Designing a Nanobody Against a Lachnospiraceae Phosphoglycerate Mutase

The surface covered by this binder is a stretch of short helices and loops on a phosphoglycerate mutase from Lachnospiraceae. An acidic and polar patch lies toward one end, and a loop displaying an isoleucine and a methionine lies toward the other. The binder is a nanobody (VHH) of 117 residues.

Target sequence, possibly one domain of the enzyme: MKIFIMRHGETDFNQAHRLQGQKDIPLNENGRDQARLAAEEFRQRGILFNRVISSPLFRARETAKIVSRQEDMEIFNSLMEIDFGRYEGIKYEDIDENMRNFFHDPQKFIPMRKMESYTHLFERISHFLDWLKQLEGEGNLLILSHGAAIHAMMNQIYQLKLYDFWKQPIGNCGYFVVEIQDGQFRVVEENFRDGKNNYLKK

Starting nanobody: EVQLVESGGGLVQTGGSLRLSCTASGSISDFLVMGWYRQVPGTQYELVAGILDDDETTYEDSVKGRFTISRDNAKNTLYLQMNSLKPEDTGMYYCAGLRRGAKRFSWGQGTQVTVSS

Structure prediction before any mutation:
Amino acid sequence: MKIFIMRHGETDFNQAHRLQGQKDIPLNENGRDQARLAAEEFRQRGILFNRVISSPLFRARETAKIVSRQEDMEIFNSLMEIDFGRYEGIKYEDIDENMRNFFHDPQKFIPMRKMESYTHLFERISHFLDWLKQLEGEGNLLILSHGAAIHAMMNQIYQLKLYDFWKQPIGNCGYFVVEIQDGQFRVVEENFRDGKNNYLKK
Amino acid sequence: EVQLVESGGGLVQTGGSLRLSCTASGSISDFLVMGWYRQVPGTQYELVAGILDDDETTYEDSVKGRFTISRDNAKNTLYLQMNSLKPEDTGMYYCAGLRRGAKRFSWGQGTQVTVSS
């Protein structure tokens, strides 16, 4: 079983460089085009998805629908983006030093303004990944989630330190592919859609 | 600008305790968050413990169960109680905080903690 872990397509908040957490922002038209291109790339490779899992947020669900060409999907609240709390919607250029630390120096970050902590994000993502490891079957599984949530998955799957949480950026409709071998994740493909730094290419 | 002044550092043996204090020139109730940071020379600063304006706390994993952050708004003072000290806790400890409406942390000058074997 190959598991495709993908970030949703572009939204207007992404284009405007605004912090986007659990506010239910839809894809913009470029985001839909990104998803259509990903769907065509998978079709050309003969990749069909037996199972689709998504965050409940509309931008993830719409991306999942377009990429998989399916309406039927399973929803997991644990796949939602980090809750930015009262930081939600603030432009990146206007963030305070604490929020700058969140992106650039994670070990210095203090969760405030009702924002979700790294610890809580890691906990809910860890529970999801533990569930995912227990799945049996063949074929291709598509998982749609968000930037920080996928980085939390990468942190565990690639065994990264907190300092390296943001080291490999993931673009809209960027993804990576894992298999489960002996109860462990093994990365078999990377297409981060912004990255020149691929962990597989060393 | 609010001034932060640390005190209570010093030399202590492994297994010992210290209590750090950070006194503010203004009201600490104006801070959204305050924290203690530490630095070993030649390394980056790291968060040790943080406390929010609603008293919710955050701790680095290596100090959980050993260190306790607290504050006394009436005395405009932030505390760090450090118990079961280890040589790896040695470093310069800084008090810092982010005031409402500020973009940057206010920082103290630091107090040295040295834990001997």
């Amino acid at each position: 079983m190959k598991i495709f872990i993908m970030r949703h397509g572009e939204t207007d908040f992404n284009q405007a460089h605004r912090l986007q957490g659990q506010k239910d922002i839809p894809l913009n038209e470029n985001g839909r085009d990104q998803a259509r291109l990903a769907a065509e790339e998978f079709r050309q490779r003969g990749i069909l998805f037996n199972r689709v899992i998504s965050s409940p947020l509309f931008r993830a669900r719409e991306t999942a629908k377009i990429v998989s060409r399916q309406e039927d999907m399973e929803i997991f609240n644990s796949l939602m983006e980090i809750d930015f709390g009262r930081y939600e919607g603030i432009k990146y250029e206007d963030i305070d030093e604490n929020m700058r630390n969140f992106f650039h120096d994670p070990q210095k970050f203090i969760p405030m303004r009702k924002m979700e902590s790294y610890t809580h994000l890691f906990e809910r993502i860890s529970h999801f990944l533990d569930w995912l490891k227990q799945l049996e079957g063949e074929g291709n599984l598509l998982i749609l989630s968000h930037g920080a949530a996928i980085h939390a998955m990468m942190n565990q799957i690639y065994q990264l330190k907190l300092y390296d949480f943001w080291k490999q950026p993931i673009g809209n409709c960027g993804y990576f592919v894992v298999e489960i071998q002996d109860g462990q994740f093994r990365v078999v493909e990377e297409n981060f859609r912004d990255g020149k730094n691929n962990y597989l290419k060393k | 600008e609010v001034q932060l002044v640390e005190s209570g550092g010093g030399l202590v043996q492994t297994g010992g305790s210290l209590r750090l204090s950070c006194t503010a020139s203004g009201s600490i109730s104006d801070f959204l968050v305050m924290g203690w940071y530490r630095q070993v020379p030649g390394t980056q600063y790291e968060l040790v413990a943080g406390i929010l304006d609603d008293d919710e706390t955050t701790y680095e994993d290596s100090v959980k169960g050993r260190f306790t952050i607290s504050r006394d708004n009436a005395k405009n003072t932030l505390y760090l109680q450090m118990n079961s000290l280890k040589p790896e806790d040695t470093g310069m400890y800084y008090c810092a905080g982010l005031r409402r409406g500020a973009k940057r942390f206010s920082w103290g000058q630091g107090t040295q903690v040295t834990v001997s074997s």

Residues are numbered sequentially along each chain, without an antibody numbering scheme. All the structures and outcomes here are model predictions, and none has been checked by experiment.

At the outset, the nanobody's CDR1 and CDR2 rest against target I110 and M112. Its framework residues Y37, Y45 and L47 meet target Q107, K108 and I110, while CDR3 runs along target D94, D96, E97 and N98. Each variant is made from, and compared with, the best design so far, called the reference. The starting nanobody is the first reference.

1. V33R replaces a CDR1 valine that packs against target I110 and M112. The variant underperforms in silico, and the reference stands. No reliable binding pose emerges, so the arginine's contacts are unknown. A long, charged side chain is probably a poor substitute for a compact hydrophobic one beside two nonpolar target residues.

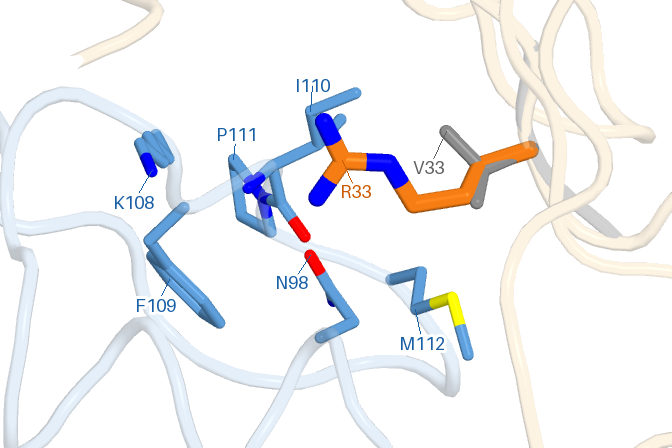
V33R, overlaid on the reference pose near target I110 and M112, with the old side chain in gray, the new one in orange and target residues in blue. Here and below, any dashes link polar atoms that lie close in one sampled model; only those that persist from model to model count as bonds in the text.

2. In CDR3, F105H changes a phenylalanine that lies against target E97 and N98 and hydrogen-bonds to E97 through its backbone. The result is a predicted loss, and F105 stays. The complex cannot be modelled with confidence. Histidine keeps a flat ring but is smaller and more polar, so it may cover these target side chains less well.

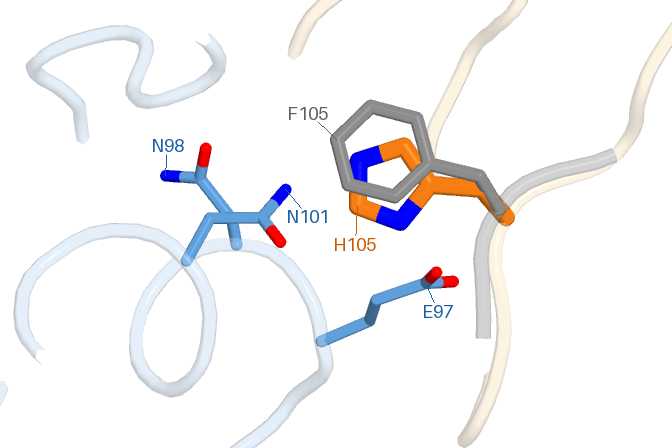
F105H, overlaid on the reference pose, with target E97, N98 and N101.

3. M34W enlarges a CDR1 methionine that only grazes target I110. The modelled interface deteriorates, and the replacement is dropped. There is no dependable pose to inspect, and so faint an original contact explains little. This position usually points into a nanobody's core, where tryptophan could disturb the support for the binding loops.

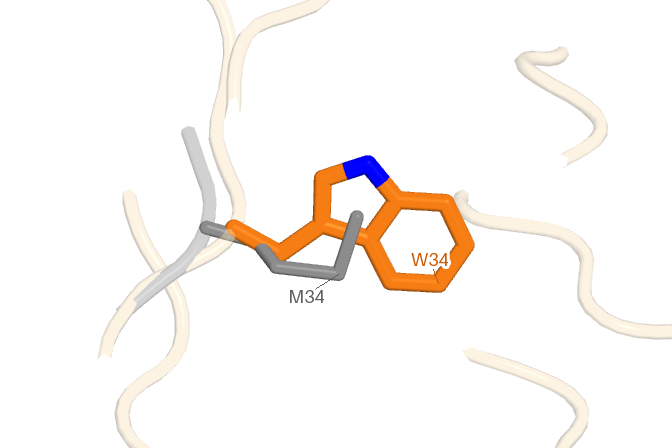
M34W, with no target residue near enough to be drawn.

4. L98Q+A102R alters CDR3 at a leucine that packs against target D96 and an alanine that brushes the same residue. This variant is predicted to bind more weakly, so neither replacement is kept. Although glutamine and arginine can both pair with an aspartate, the model finds no convincing arrangement. Lost leucine packing or the added bulk of arginine could be responsible, and this pair cannot distinguish between them.

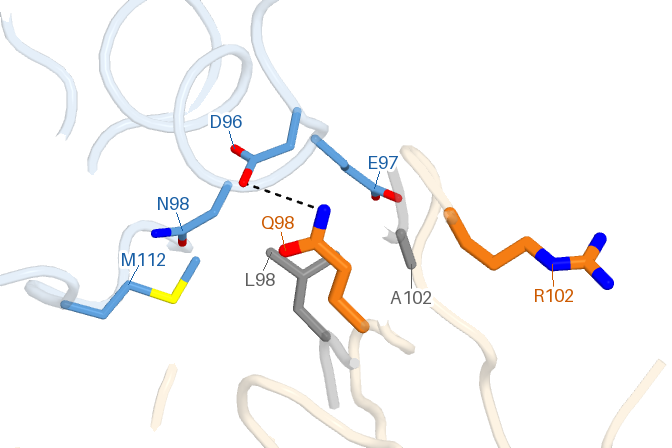
L98Q+A102R, with target D96, E97, N98 and M112.

5. F105I puts a branched aliphatic residue in place of the ring that rests on target E97 and N98. The variant is inferior by the score and is set aside. Its placement on the target is uncertain. Taken with F105H, the result suggests that neither a ring nor hydrophobicity is sufficient alone, and that the site favors the broad, nonpolar face of phenylalanine.

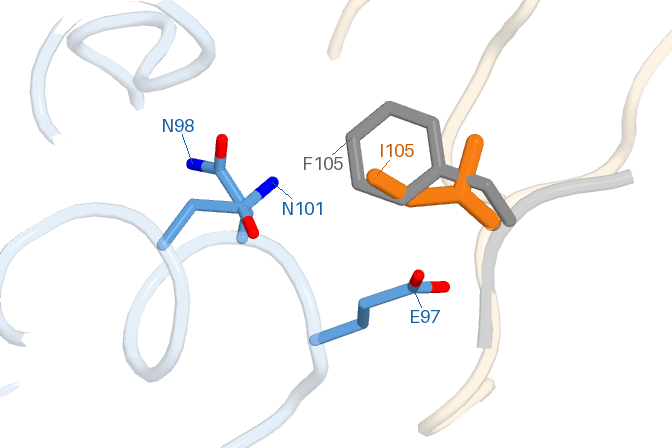
F105I, with target E97, N98 and N101.

6. L32P replaces a CDR1 leucine that packs against target M112. The modelled interface improves, and this variant becomes the reference. P32 also packs against M112, so the contacts at this position do not account for the difference. Proline restricts the backbone while remaining nonpolar, and it may help hold CDR1 in a shape that suits the target loop.

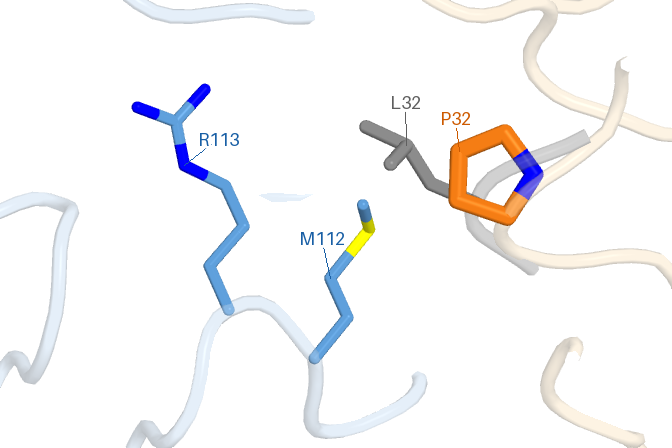
L32P, with target M112 and R113.

7. L98N+F105M changes CDR3 residues that both lie against the target: L98 now packs on D96 and M112, and F105 on E97 and N98. A large predicted loss follows, and the reference is retained. No trustworthy pose is obtained. Asparagine is shorter and more polar than leucine, and methionine lacks the flat face of phenylalanine, so packing may suffer at both sites. Their separate shares of the loss are unknown.

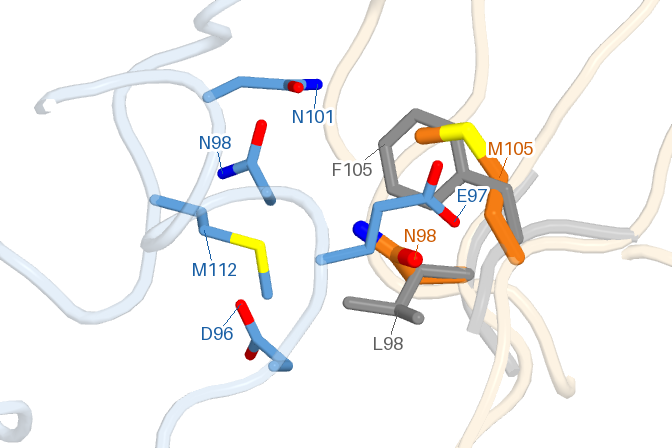
L98N+F105M, overlaid on the reference pose, with target D96, E97, N98, N101 and M112.

8. R104E reverses the charge of a CDR3 residue that makes only marginal contact with target E97. It outperforms the reference in silico and is carried forward alongside L32P. E104 forms a salt bridge with target R100, and the backbone of binder K103 gains a hydrogen bond to that arginine. There are apparent costs, since E104 sits near the like charge of target E97 and binder L98 loses its packing on M112. The pairing with R100 seems to outweigh them.

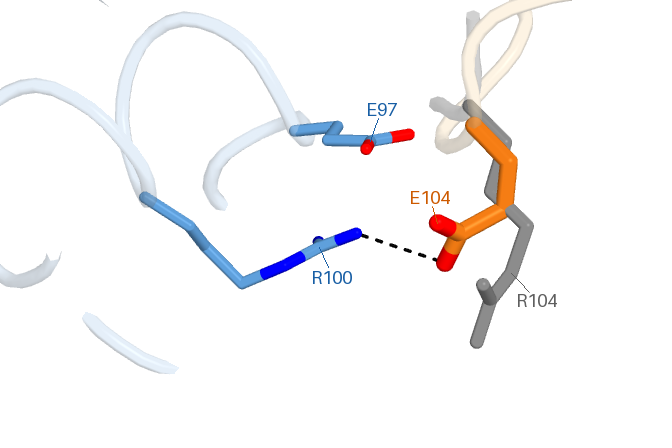
R104E, with target E97 and R100.

9. E104S substitutes a small, neutral side chain for the glutamate that pairs with target R100 and lies close to E97. Predicted binding weakens, and E104 remains. Serine scarcely reaches either target residue, so the unfavorable neighboring charge and the salt bridge disappear together. This supports the inference that glutamate contributes something of its own, beyond removing the original arginine.

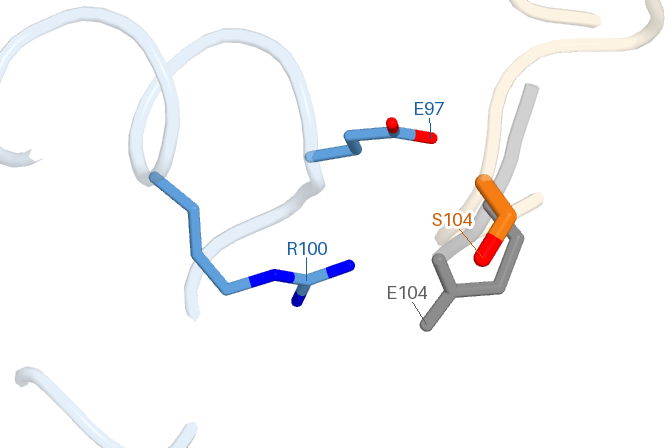
E104S, with target E97 and R100.

10. T58P+F105S combines a replacement in CDR2, where threonine lightly touches target I110 and P111, with removal of the CDR3 ring that covers E97 and N98. The variant underperforms by a wide margin in silico and is discarded. The model does not settle on a credible complex. Serine offers little packing surface, which fits the earlier results at position 105, but proline could also disrupt the strand around position 58. The loss cannot be assigned to either alone.

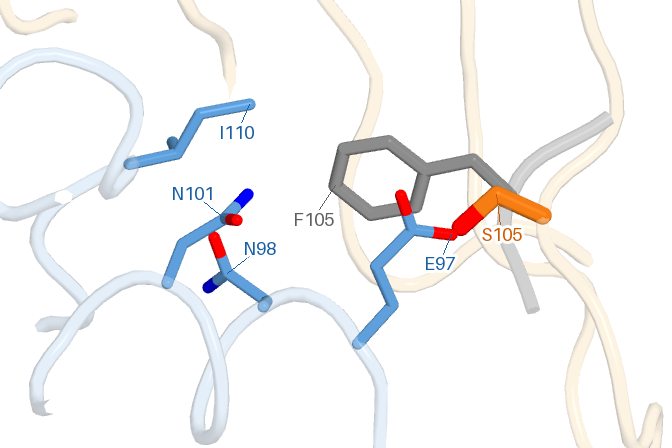
The F105S replacement of T58P+F105S, overlaid on the reference pose, with target E97, N98, N101 and I110.

11. G35L+G50N adds side chains to glycines in CDR1 and CDR2, each in faint contact with target I110. The modelled interface deteriorates sharply, and both glycines are kept. L35 does pack against I110, N50 only grazes it, and binder L98 regains contact with M112. However, framework Y37 loses its packing and hydrogen bond with target K108, and framework L47 no longer packs on I110. The glycines probably leave room for I110, and filling that room appears to displace the target loop from the framework.

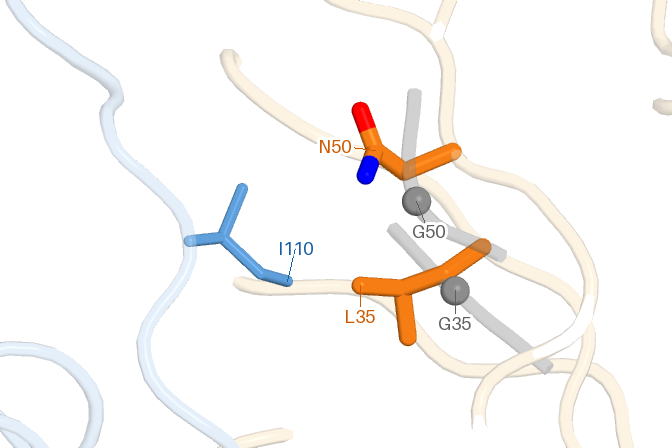
G35L+G50N, with target I110.

12. D54W places tryptophan at a CDR2 position where aspartate has no consistent contact with the target. The variant is predicted to bind much more weakly and is not adopted. It yields no reliable pose, and the reference contacts do not explain the loss. Aspartate may support the CDR2 turn or complement nearby positive charge on the target, roles that a bulky, neutral ring would fill poorly.

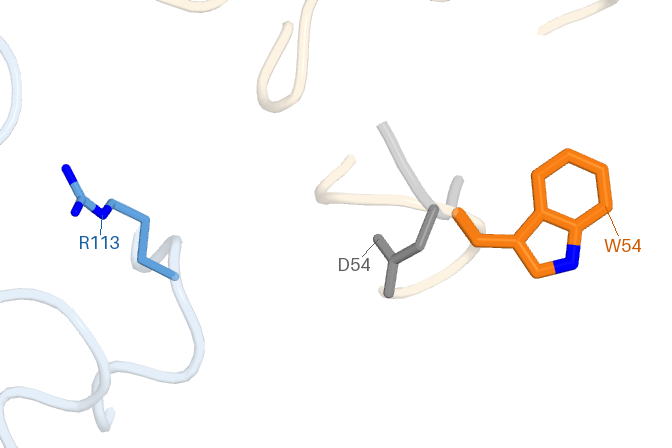
D54W, with target R113.

13. I51Y+L52N changes neighbors in CDR2, of which I51 has no lasting target contact and L52 packs against target M112. The pair gives a predicted gain and joins L32P and R104E in the reference. N52 still packs on M112 and adds a hydrogen bond to the backbone of target P111, while Y51 only brushes I110. Nearby, binder D53 gains a hydrogen bond to the backbone of target R113, and binder D54 forms a salt bridge with K114. Binder L98 also recovers its packing on M112. CDR2 appears to seat more closely along the target loop, although neither replacement is tried alone and the credit belongs to the pair.

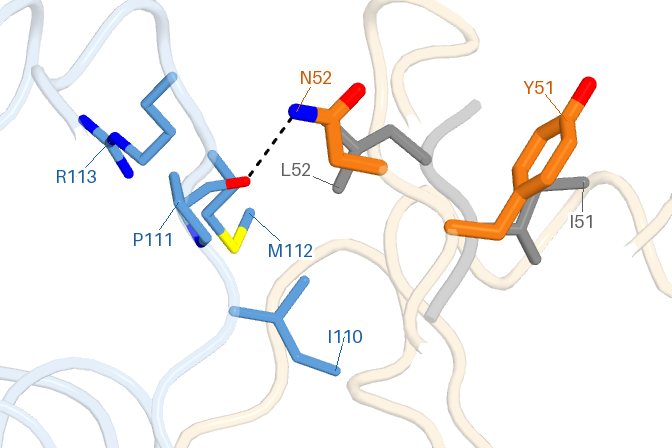
I51Y+L52N, with target I110, P111, M112 and R113.

14. L98Q, now on its own, replaces the CDR3 leucine that spans target D96 and M112. By the score it is inferior, so leucine stays. Q98 hydrogen-bonds to D96 but does not keep the packing on M112. Elsewhere, binder K103 packs against D96, and binder L47 makes a backbone hydrogen bond with target Q107. These additions evidently fail to compensate. A preference for nonpolar packing here would also fit the earlier paired variants containing glutamine or asparagine at this position.

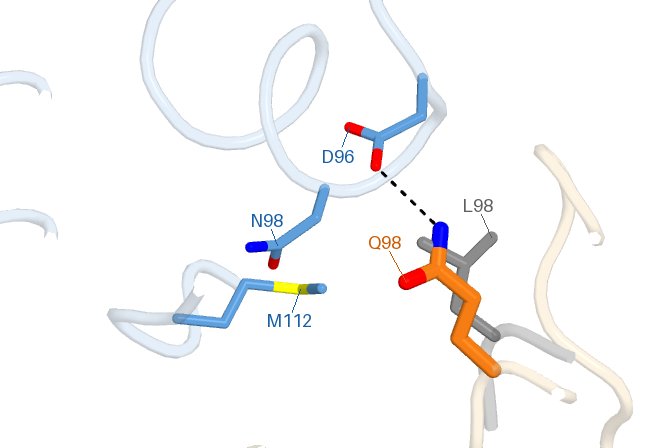
L98Q, with target D96, N98 and M112.

15. D53W replaces the CDR2 aspartate that packs against target M112 and hydrogen-bonds to the backbone of R113. The predicted loss is large, and D53 is retained. Despite its size, W53 makes no stable contact with the target. The likely explanation is that a short carboxylate fits against the target backbone, whereas tryptophan can neither reproduce that bond nor find another surface to rest on.

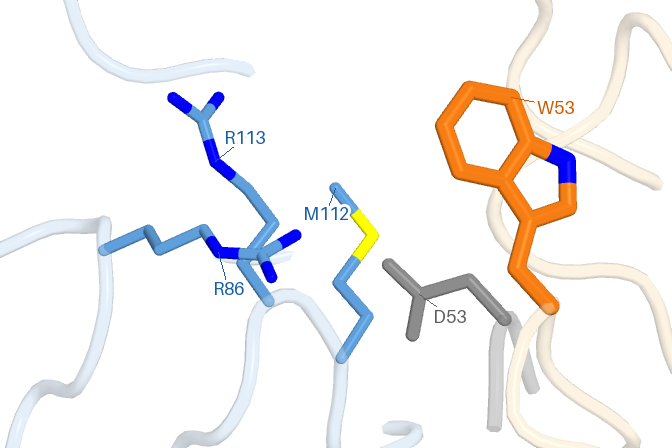
D53W, with target R86, M112 and R113.

16. A102E introduces a negative charge at a CDR3 alanine in slight contact with target D96. The modelled interface is essentially unchanged, and the reference keeps its alanine. E102 likewise only skims D96. The side chain probably points mostly into solvent, where its charge has little effect.

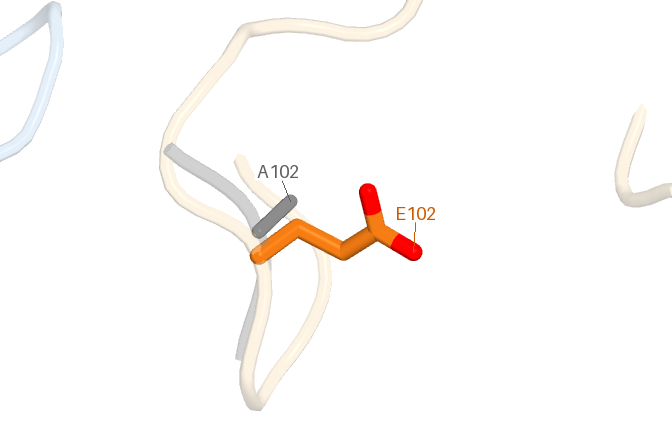
A102E, with no target residue near enough to be drawn.

The best design overall is variant 13, which carries L32P+I51Y+L52N+R104E. It far outperforms the starting nanobody in silico, although its predicted interface is only moderately confident.

Final nanobody: EVQLVESGGGLVQTGGSLRLSCTASGSISDFPVMGWYRQVPGTQYELVAGYNDDDETTYEDSVKGRFTISRDNAKNTLYLQMNSLKPEDTGMYYCAGLRRGAKEFSWGQGTQVTVSS

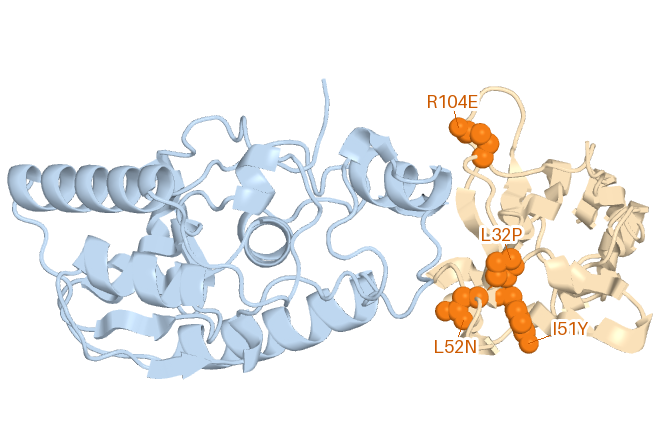
The whole final complex, with the target in pale blue, the nanobody in pale orange and the side chains that differ from the start as orange spheres.

For this target, the predictions favor nonpolar packing around I110 and M112, bordered by well-placed polar contacts. Binder V33 meets both residues, L98 reaches from M112 to target D96, and framework Y37 and L47 cover target K108 and I110. Proline is preferred to leucine at binder position 32, perhaps for its effect on loop shape. In CDR2, the favored arrangement has Y51 beside short polar side chains, with N52 and D53 bonding to the target backbone at P111 and R113, and D54 pairing with target K114. In CDR3, it has K103 bonding to the target backbone at D94 and E97, glutamate at 104 facing target R100, and phenylalanine at 105 over target E97 and N98.

The predictions disfavor arginine at binder position 33, polar amides at 98, tryptophan at 34, 53 or 54, every tried substitute for F105, and filling G35 and G50 together. Position 102 tolerates glutamate without benefit. In these models, a new contact tends to help only when the main packing around it is preserved.